Side-chain substitutions in a nanobody against a DUF4440 protein

The target is a DUF4440 domain-containing protein from Bacilli: MKPENRESGQFIEVLHPDFKEFGMSGKVYDRSDFECIELHVAEYEISDFQVEHLAEDCRLCTYTLIDHTRHIKTNRTSIWKMHEGDWKLLFHQGTVKQDPY

The starting binder is a nanobody, numbered sequentially along its chain: QVQLQESGGGLVQAGGSLRLSCTTSGFTSSAYVISWFRQAPGEEREFVGAIIVLFGAPDYADSVKGRFTISRDNAKNTFYLQMNSLKTEDTAVYYCAKIPAPLDLRRPSDVEYWGQGTQVTVSS

Folding the sequences together gives this model.
């Protein structure tokens, strides 16, 4: 079961068992919410990508994501944690920027 | 088993266009970045642009923003660097590279696997 424009792995395979996401609407998602999800590729651009080493097995990524299709700009936070030898996405959140451009 | 192979380099006049390809194989996860770097003689490898594969979201160096575009083919094993409005200062060997998320996509020292490189020469 593979996305058309992805590697052989599924999106859910990169998620930590304890994965949580706060959606922009305030809805909370966990790993099970992504069991059948295929990520849509849109006209995205990122800027200001930064990685902070919180611990040997934990990284904080922050960046701005520009959605050129919907004309939305968001600040993004991702926490990645080493789990069973692989980096897994533990937490993700996006916050809409008040001035979208 | 992981492999990256660049192609599409060559000689082009300033103002012209060129499309580089990075063919990938042996990848087992979507948690990575494909980055493009370039290296002129006597210089360090310089970040050009990257795509966070999981989200399909690119990032570009200021020097190429608006001129270069990263994309991926429908078969999912090839990434492209479309280079437009080429300048003589774009002359370099171009490398594609795999960086595991969540490492810094702009740093050569974070690269897990490098391609062999392809020469781009922009003549005036």
């Amino acid at each position: 079961m593979k996305p058309e424009n992805r590697e052989s792995g599924q999106f859910i395979e990169v998620l930590h068992p304890d994965f949580k996401e706060f959606g922009m609407s305030g809805k909370v998602y966990d790993r099970s919410d992504f069991e059948c999800i295929e990520l849509h590729v849109a006209e995205y651009e990122i800027s200001d990508f930064q990685v902070e080493h919180l611990a040997e097995d934990c990284r904080l990524c922050t960046y701005t994501l520009i959605d050129h299709t919907r004309h939305i700009k968001t600040n993004r936070t991702s926490i990645w944690k080493m789990h069973e030898g692989d980096w897994k996405l533990l937490f993700h959140q996006g916050t809409v920027k008040q001035d979208p451009y | 088993q992981v492999q990256l192979q660049e192609s599409g380099g060559g000689l082009v006049q300033a103002g012209g266009s060129l499309r580089l390809s990075c063919t990938t194989s042996g990848f087992t996860s979507s948690a990575y970045v494909i980055s493009w770097f370039r290296q002129a003689p006597g210089e360090e490898r310089e970040f050009v642009g990257a795509i966070i594969v999981l989200f399909g979201a690119p990032d570009y160096a200021d020097s190429v923003k608006g001129r270069f575009t990263i994309s991926r083919d429908n078969a999912k094993n090839t990434f492209y660097l479309q280079m437009n409005s080429l300048k003589t200062e774009d002359t370099a060997v171009y490398y594609c590279a795999k960086i595991p998320a969540p490492l810094d996509l702009r740093r050569p020292s974070d690269v897990e696997y490098w391609g062999q490189g392809t020469q781009v020469t922009v003549s005036s």

All structures here are computed models, and all effects on binding are predicted from them rather than measured.

The first mutant is Ser29Lys/Ser30Asn/Asp104Trp, and its predicted affinity is about unchanged. In the binder's CDR1, both serines graze target Val14; afterward Lys29 has no stable partner and Asn30 only brushes target Gln10 and Val14. In CDR3, Trp104 skims target Val51 as the aspartate does. The pose shifts, but these positions appear peripheral, and the starting design remains the current lead.

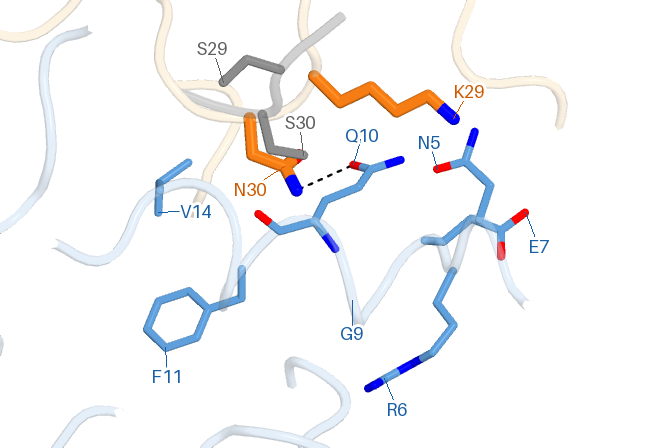
Ser29Lys and Ser30Asn near target Gln10 and Val14, with old side chains gray, new ones orange and target residues blue. Throughout, dashed lines are the polar contacts of just the one model drawn; the discussion ignores those that don't recur across predictions.

Swapped into the current lead, Val53Asp impairs predicted binding and is dropped. Val53, in CDR2, has no steady contact with the target, yet the mutant cannot be placed with confidence. Contacts do not explain this; the valine may support the loop in a way a charged residue cannot.

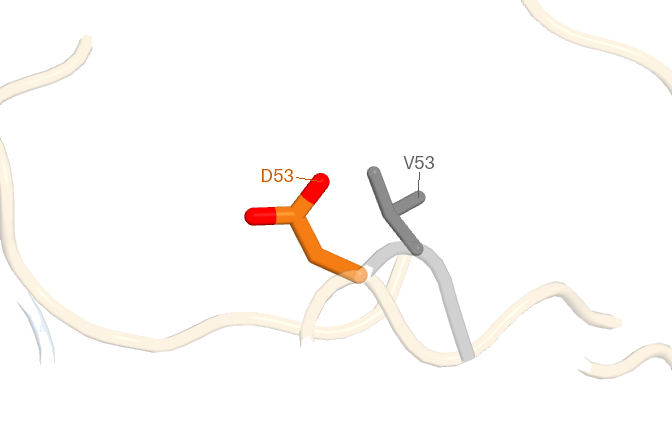
Val53Asp, with no target residue close enough to be drawn.

If we introduce Tyr32Phe, modelled binding holds steady. Neither ring at this CDR1 position engages the target consistently, so the hydroxyl seems dispensable, although the pose moves. The current lead keeps its tyrosine.

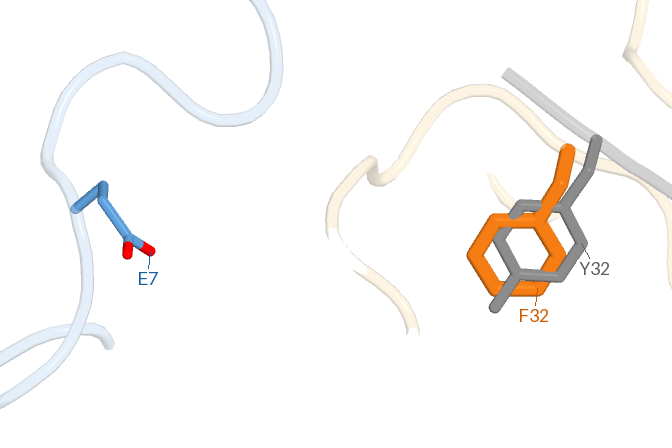
Tyr32Phe with target Glu7.

With Phe55Leu, predicted affinity improves, and the mutant becomes the current lead. The CDR2 phenylalanine lightly touches target Leu39, Tyr44 and Tyr63, whereas leucine grazes just the tyrosines. No added contact accounts for the gain, but a smaller, more flexible hydrophobic side chain may fit more easily beside these rings.

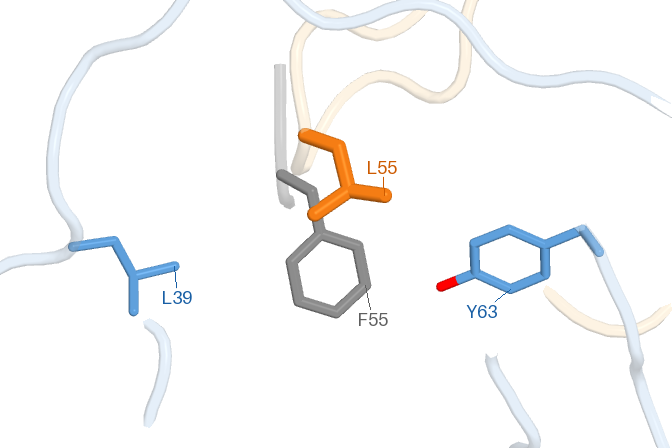
Phe55Leu with target Leu39 and Tyr63.

Placed in the current lead, Ala57His/Pro58Thr/Ala101Leu severely impairs computed binding and is set aside. Binder residue 57 moves from target Tyr44 to Ile46, and residue 58 loses its backbone hydrogen bond to Ile46. Residue 101 still meets target Trp80, but in the shifted pose binder Leu105 leaves target Phe49. Disrupted pairing of CDR2 with the target strand is a plausible cause, though the substitutions are not separated here.

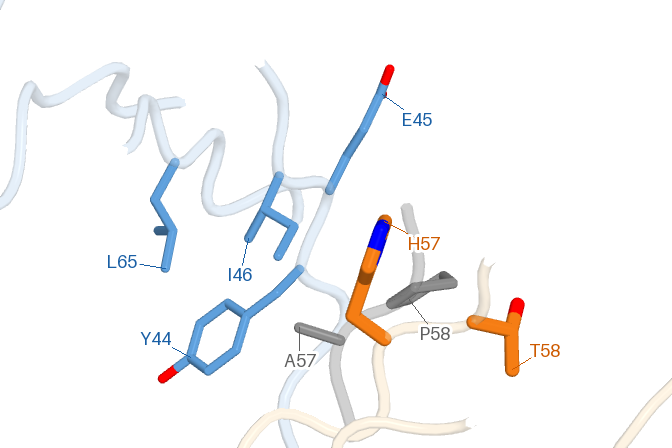
Ala57His and Pro58Thr with target Tyr44, Glu45 and Ile46.

If we make Ile52His, we see much the same predicted binding, and the current lead stands. The CDR2 isoleucine lies against target Ile46 and Phe49, while histidine retains only Ile46. Binder Leu54 gains contact with target Trp80, which may offset the loss.

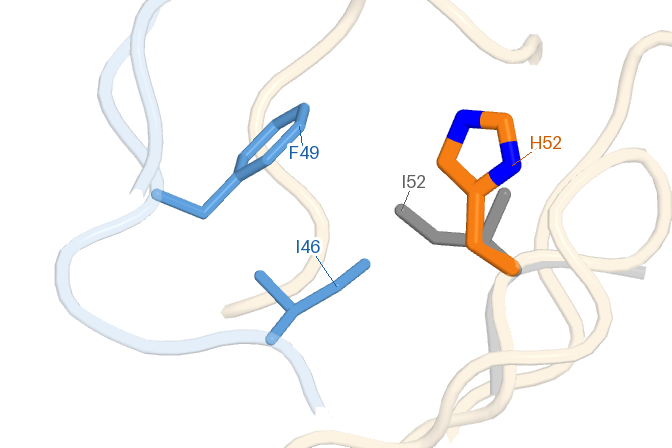
Ile52His with target Ile46 and Phe49.

Next is Leu103Tyr, for which predicted affinity rises. The CDR3 leucine rests on target Arg59, and tyrosine keeps that contact while reaching target Trp87. A flat ring plausibly suits a site formed by a guanidinium group and an indole. The substitution is carried forward.

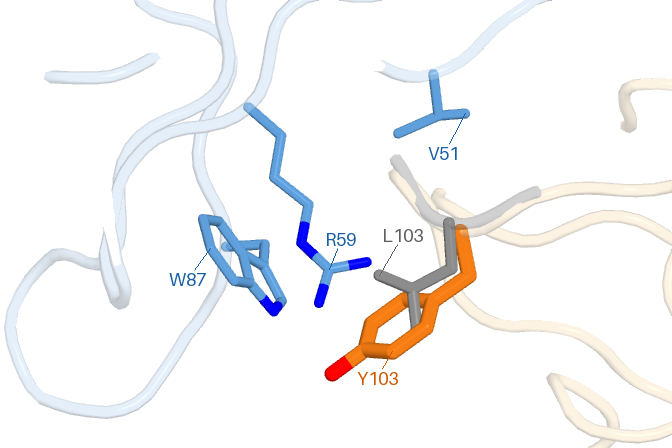
Leu103Tyr with target Val51, Arg59 and Trp87.

Introduced into the current lead, Asp59Pro greatly weakens modelled binding and is rejected. Residue 59 still touches target Ile46, but the pose changes and neighboring Pro58 loses its backbone hydrogen bond to that residue. Binder Ala57 gains contact with Ile46, and binder Arg106 bonds to the backbone of target Phe49, evidently without compensating. A second consecutive proline may restrict the backbone too much for strand pairing.

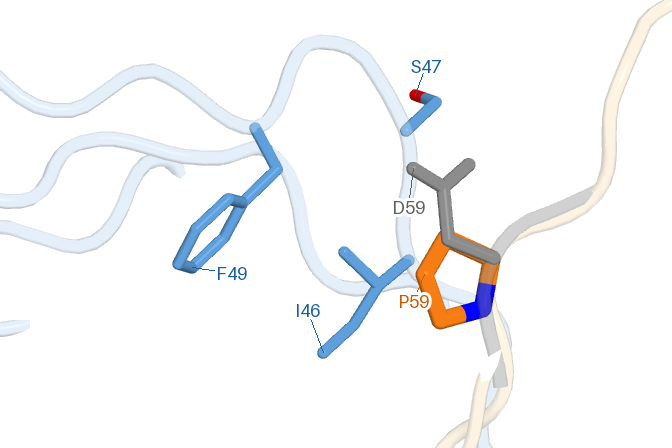
Asp59Pro with target Ile46, Ser47 and Phe49.

If we introduce Leu54Ile/Ala57Glu/Ala101Tyr, the prediction is far looser binding, and the mutant is discarded. The original residues sit against target Phe11, Tyr44 and Trp80, respectively, and no reliable pose emerges once they are replaced. Altered branching, new charge or added bulk could each disturb the fit to these aromatic side chains.

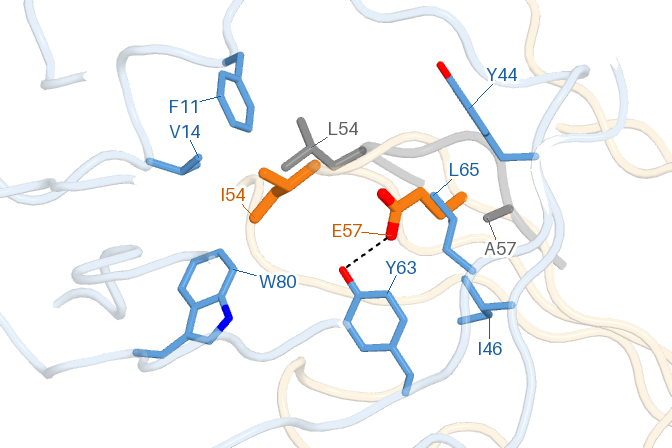
Leu54Ile and Ala57Glu with target Phe11, Val14, Tyr44 and Ile46.

For Tyr103Trp, predicted affinity falls sharply, so tyrosine stays. Tryptophan retains target Arg59 and Trp87 and adds His53, while binder Pro102 gains target Cys61. The contacts alone do not explain the decline. The larger ring may fit with strain, or the tyrosine hydroxyl may be missed.

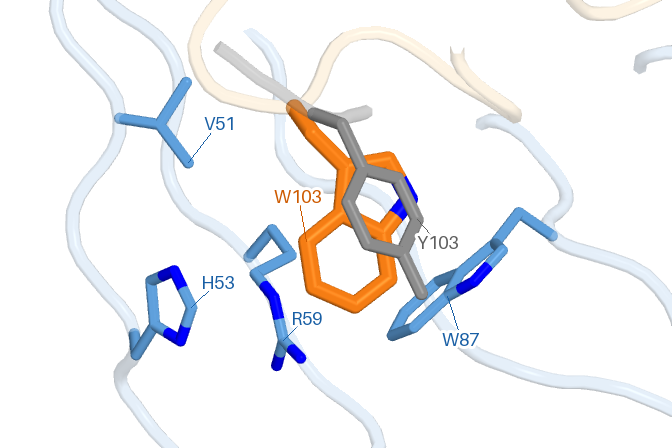
Tyr103Trp with target His53, Arg59 and Trp87.

Built into the current lead, Leu55Asp/Asp59Leu/Asp104Ile badly impairs predicted binding and is not kept. Beforehand, binder Leu55 lies against target Tyr63, binder Asp59 against target Ile46, and binder Asp104 just reaches target Phe49 and Val51. The mutant has no dependable pose. Putting a carboxylate at the hydrophobic contact of position 55 could be costly, but the other substitutions may contribute.

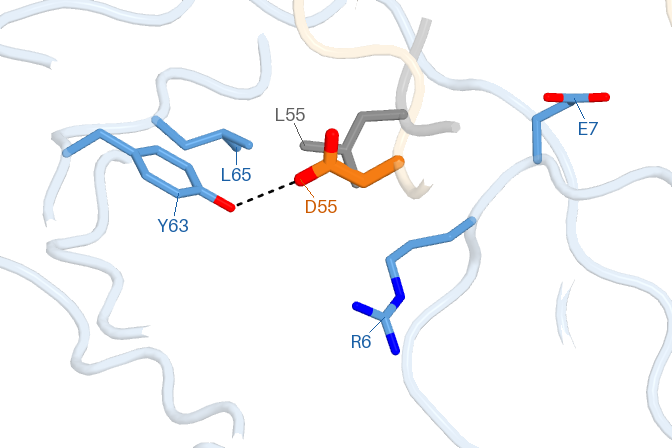
Leu55Asp with target Glu7, Tyr63 and Leu65.

If we make Ala57Val/Pro58Thr/Pro102Ala, much weaker binding is expected, and the current lead is retained. Locally, contacts grow: Val57 adds target Ile46 and Leu65, Thr58 adds a backbone hydrogen bond with target Tyr44, and the Ala102 backbone bonds to target Arg59. However, the binder shifts, taking its Ile52 off target Ile46 and Phe49 and its Leu55 off target Tyr63. The local gains seem to cost more valuable hydrophobic packing elsewhere.

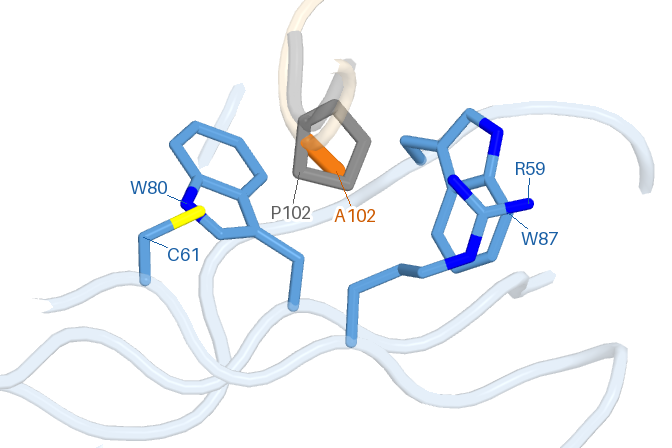
Pro102Ala with target Arg59, Trp80 and Trp87.

With Tyr103Ser, computed affinity worsens, and tyrosine is again kept. Serine forms a hydrogen bond to target Arg59 but gives up the ring's packing against Arg59 and Trp87. A small polar group appears to be a poor exchange for that broad surface.

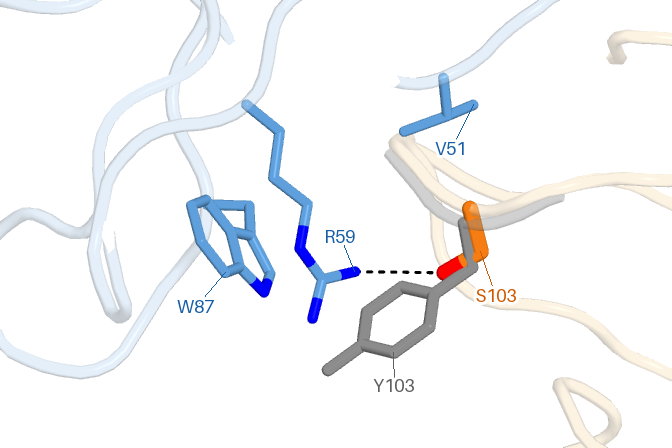
Tyr103Ser with target Val51, Arg59 and Trp87.

Swapped into the current lead, Leu54Asn/Gly56Leu/Pro102Glu sharply reduces predicted binding and is dropped. In the lead, Leu54 meets target Phe11, Gly56 brushes target Tyr44, and Pro102 nestles among target Arg59, Trp80 and Trp87. The mutant's placement is uncertain. Polar replacements at two nonpolar contacts are a likely liability, even with an arginine near the glutamate, and losing glycine may also strain the loop.

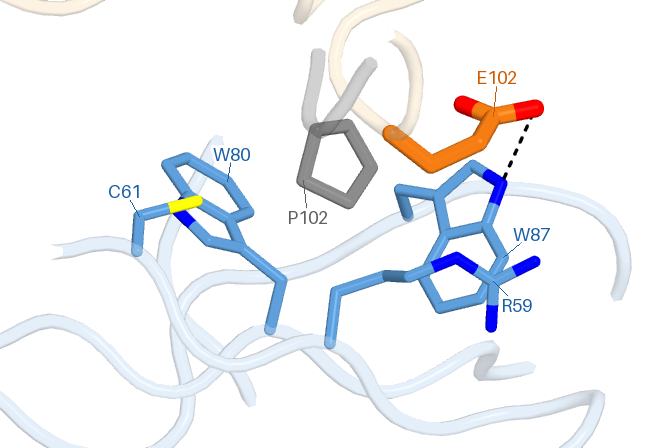
Pro102Glu with target Arg59, Trp80 and Trp87.

If we introduce Pro58Phe/Pro102Ile/Tyr103Ile, modelled binding is far looser, and the mutant goes no further. Phe58 makes backbone hydrogen bonds with target Tyr44 as well as Ile46. In CDR3, however, Ile102 keeps only target Trp80, and Ile103 merely skims the surface, so neither holds target Arg59 or Trp87 firmly. Binder Asp104 settles on target Val51, while binder Ile52 leaves target Phe49. The weakened CDR3 packing probably contributes to the loss.

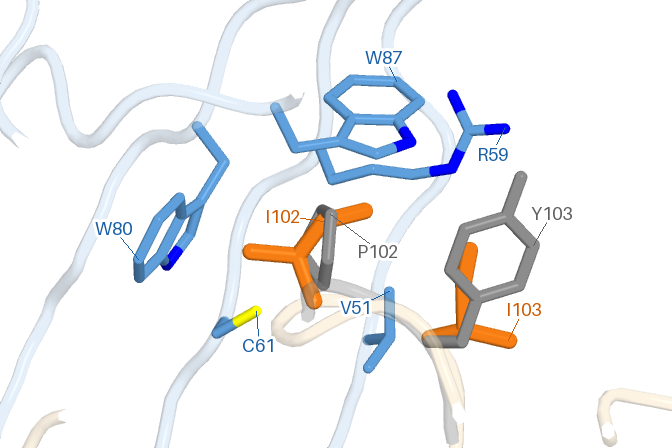
Pro102Ile and Tyr103Ile with target Arg59, Trp80 and Trp87.

With Ala101Leu alone, predicted affinity improves, giving a new current lead. Both side chains rest on target Trp80, and leucine may cover the indole more fully, although binder Tyr103 loses contact with target Trp87. This suggests that the earlier decline of Ala57His/Pro58Thr/Ala101Leu arises from its CDR2 substitutions or from the combination.

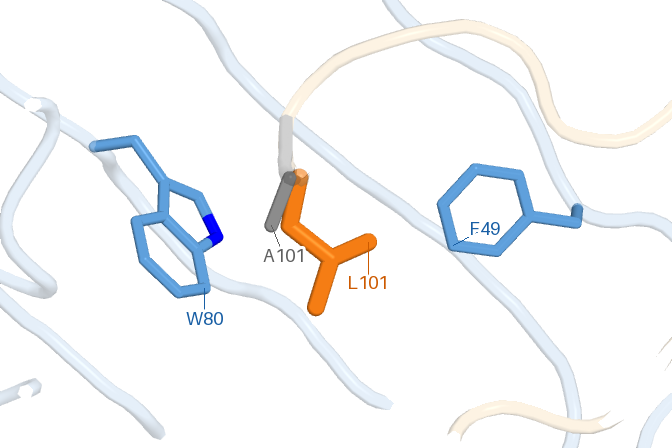
Ala101Leu with target Phe49 and Trp80.

Applied to the current lead, Ile52His/Leu101Ala/Leu105Tyr boosts predicted binding, and all three substitutions are carried forward. His52 keeps target Ile46 but releases Phe49, against which binder Tyr105 now lies in place of leucine. The restored Ala101 still meets target Trp80. Binder Leu54, Leu55 and Ala57 gain contacts with target Trp80, Ile46 and Glu45, respectively. Since Ile52His alone is neutral in an earlier lead, and leucine is favored at 101 when tested singly, aromatic packing by Tyr105 is an attractive explanation, but no mutant isolates it.

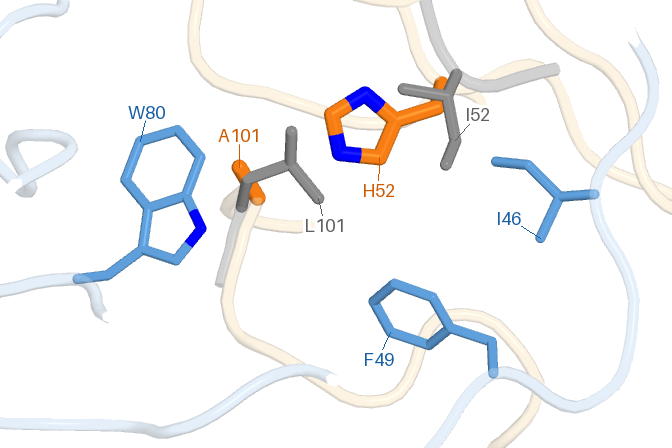
Leu101Ala and Ile52His with target Ile46, Phe49 and Trp80.

If we make Ala31Leu/Leu54Phe/Gly56Tyr, we see looser predicted binding, and the current lead stands. Leu31 keeps target Val14 and Trp80, and Tyr56, like glycine, only grazes target Tyr44. Phe54 holds target Phe11 but loses Val14 and Trp80. Although binder Asp104 gains target Val51, binder Leu55 and Ala101 lose target Ile46 and Trp80, respectively, and the Pro102 backbone no longer bonds to target Arg59. The combined bulk may keep the loops from seating closely.

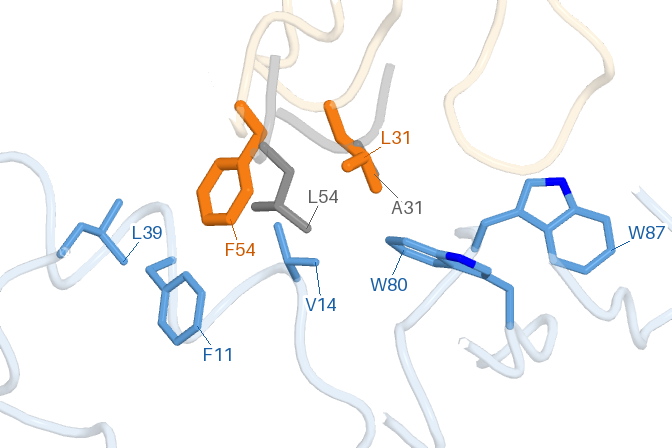
Leu54Phe and Ala31Leu with target Phe11, Val14 and Trp80.

The best design overall carries Ile52His/Phe55Leu/Leu103Tyr/Leu105Tyr, has a confidently modelled interface, and is predicted to bind far better than the start: QVQLQESGGGLVQAGGSLRLSCTTSGFTSSAYVISWFRQAPGEEREFVGAIHVLLGAPDYADSVKGRFTISRDNAKNTFYLQMNSLKTEDTAVYYCAKIPAPYDYRRPSDVEYWGQGTQVTVSS

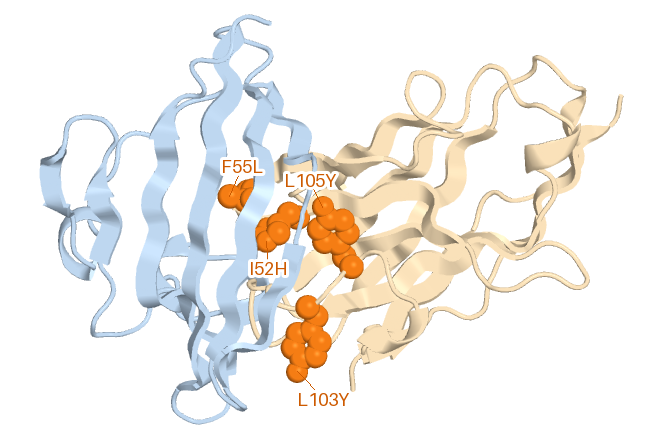
The final complex, with the target pale blue, the binder pale orange and side chains that differ from the start as orange spheres.

The predictions favor a binder that covers this target's hydrophobic side chains while pairing with one of its strands. In CDR2, that means leucine at 54 for target Phe11, Val14 and Trp80, leucine at 55 for target Ile46 and Tyr63, and an Ala57, Pro58, Asp59 segment that preserves the backbone hydrogen bond to target Ile46. Binder position 52 accepts isoleucine or histidine, and alanine suffices at 31 in CDR1.

In CDR3, the models favor alanine or leucine at 101 against target Trp80, and proline at 102 among target Arg59, Trp80 and Trp87. Tyrosine is preferred at 103 over leucine, serine or tryptophan, and the best combination places another tyrosine, at 105, on target Phe49. The predictions argue against aspartate at binder position 53 and proline at 59 and, less certainly because the substitutions come in groups, against polar residues at 54, 55 and 102 or larger ones at 57. Added contacts are no guarantee of better predicted binding, especially when they displace packing elsewhere.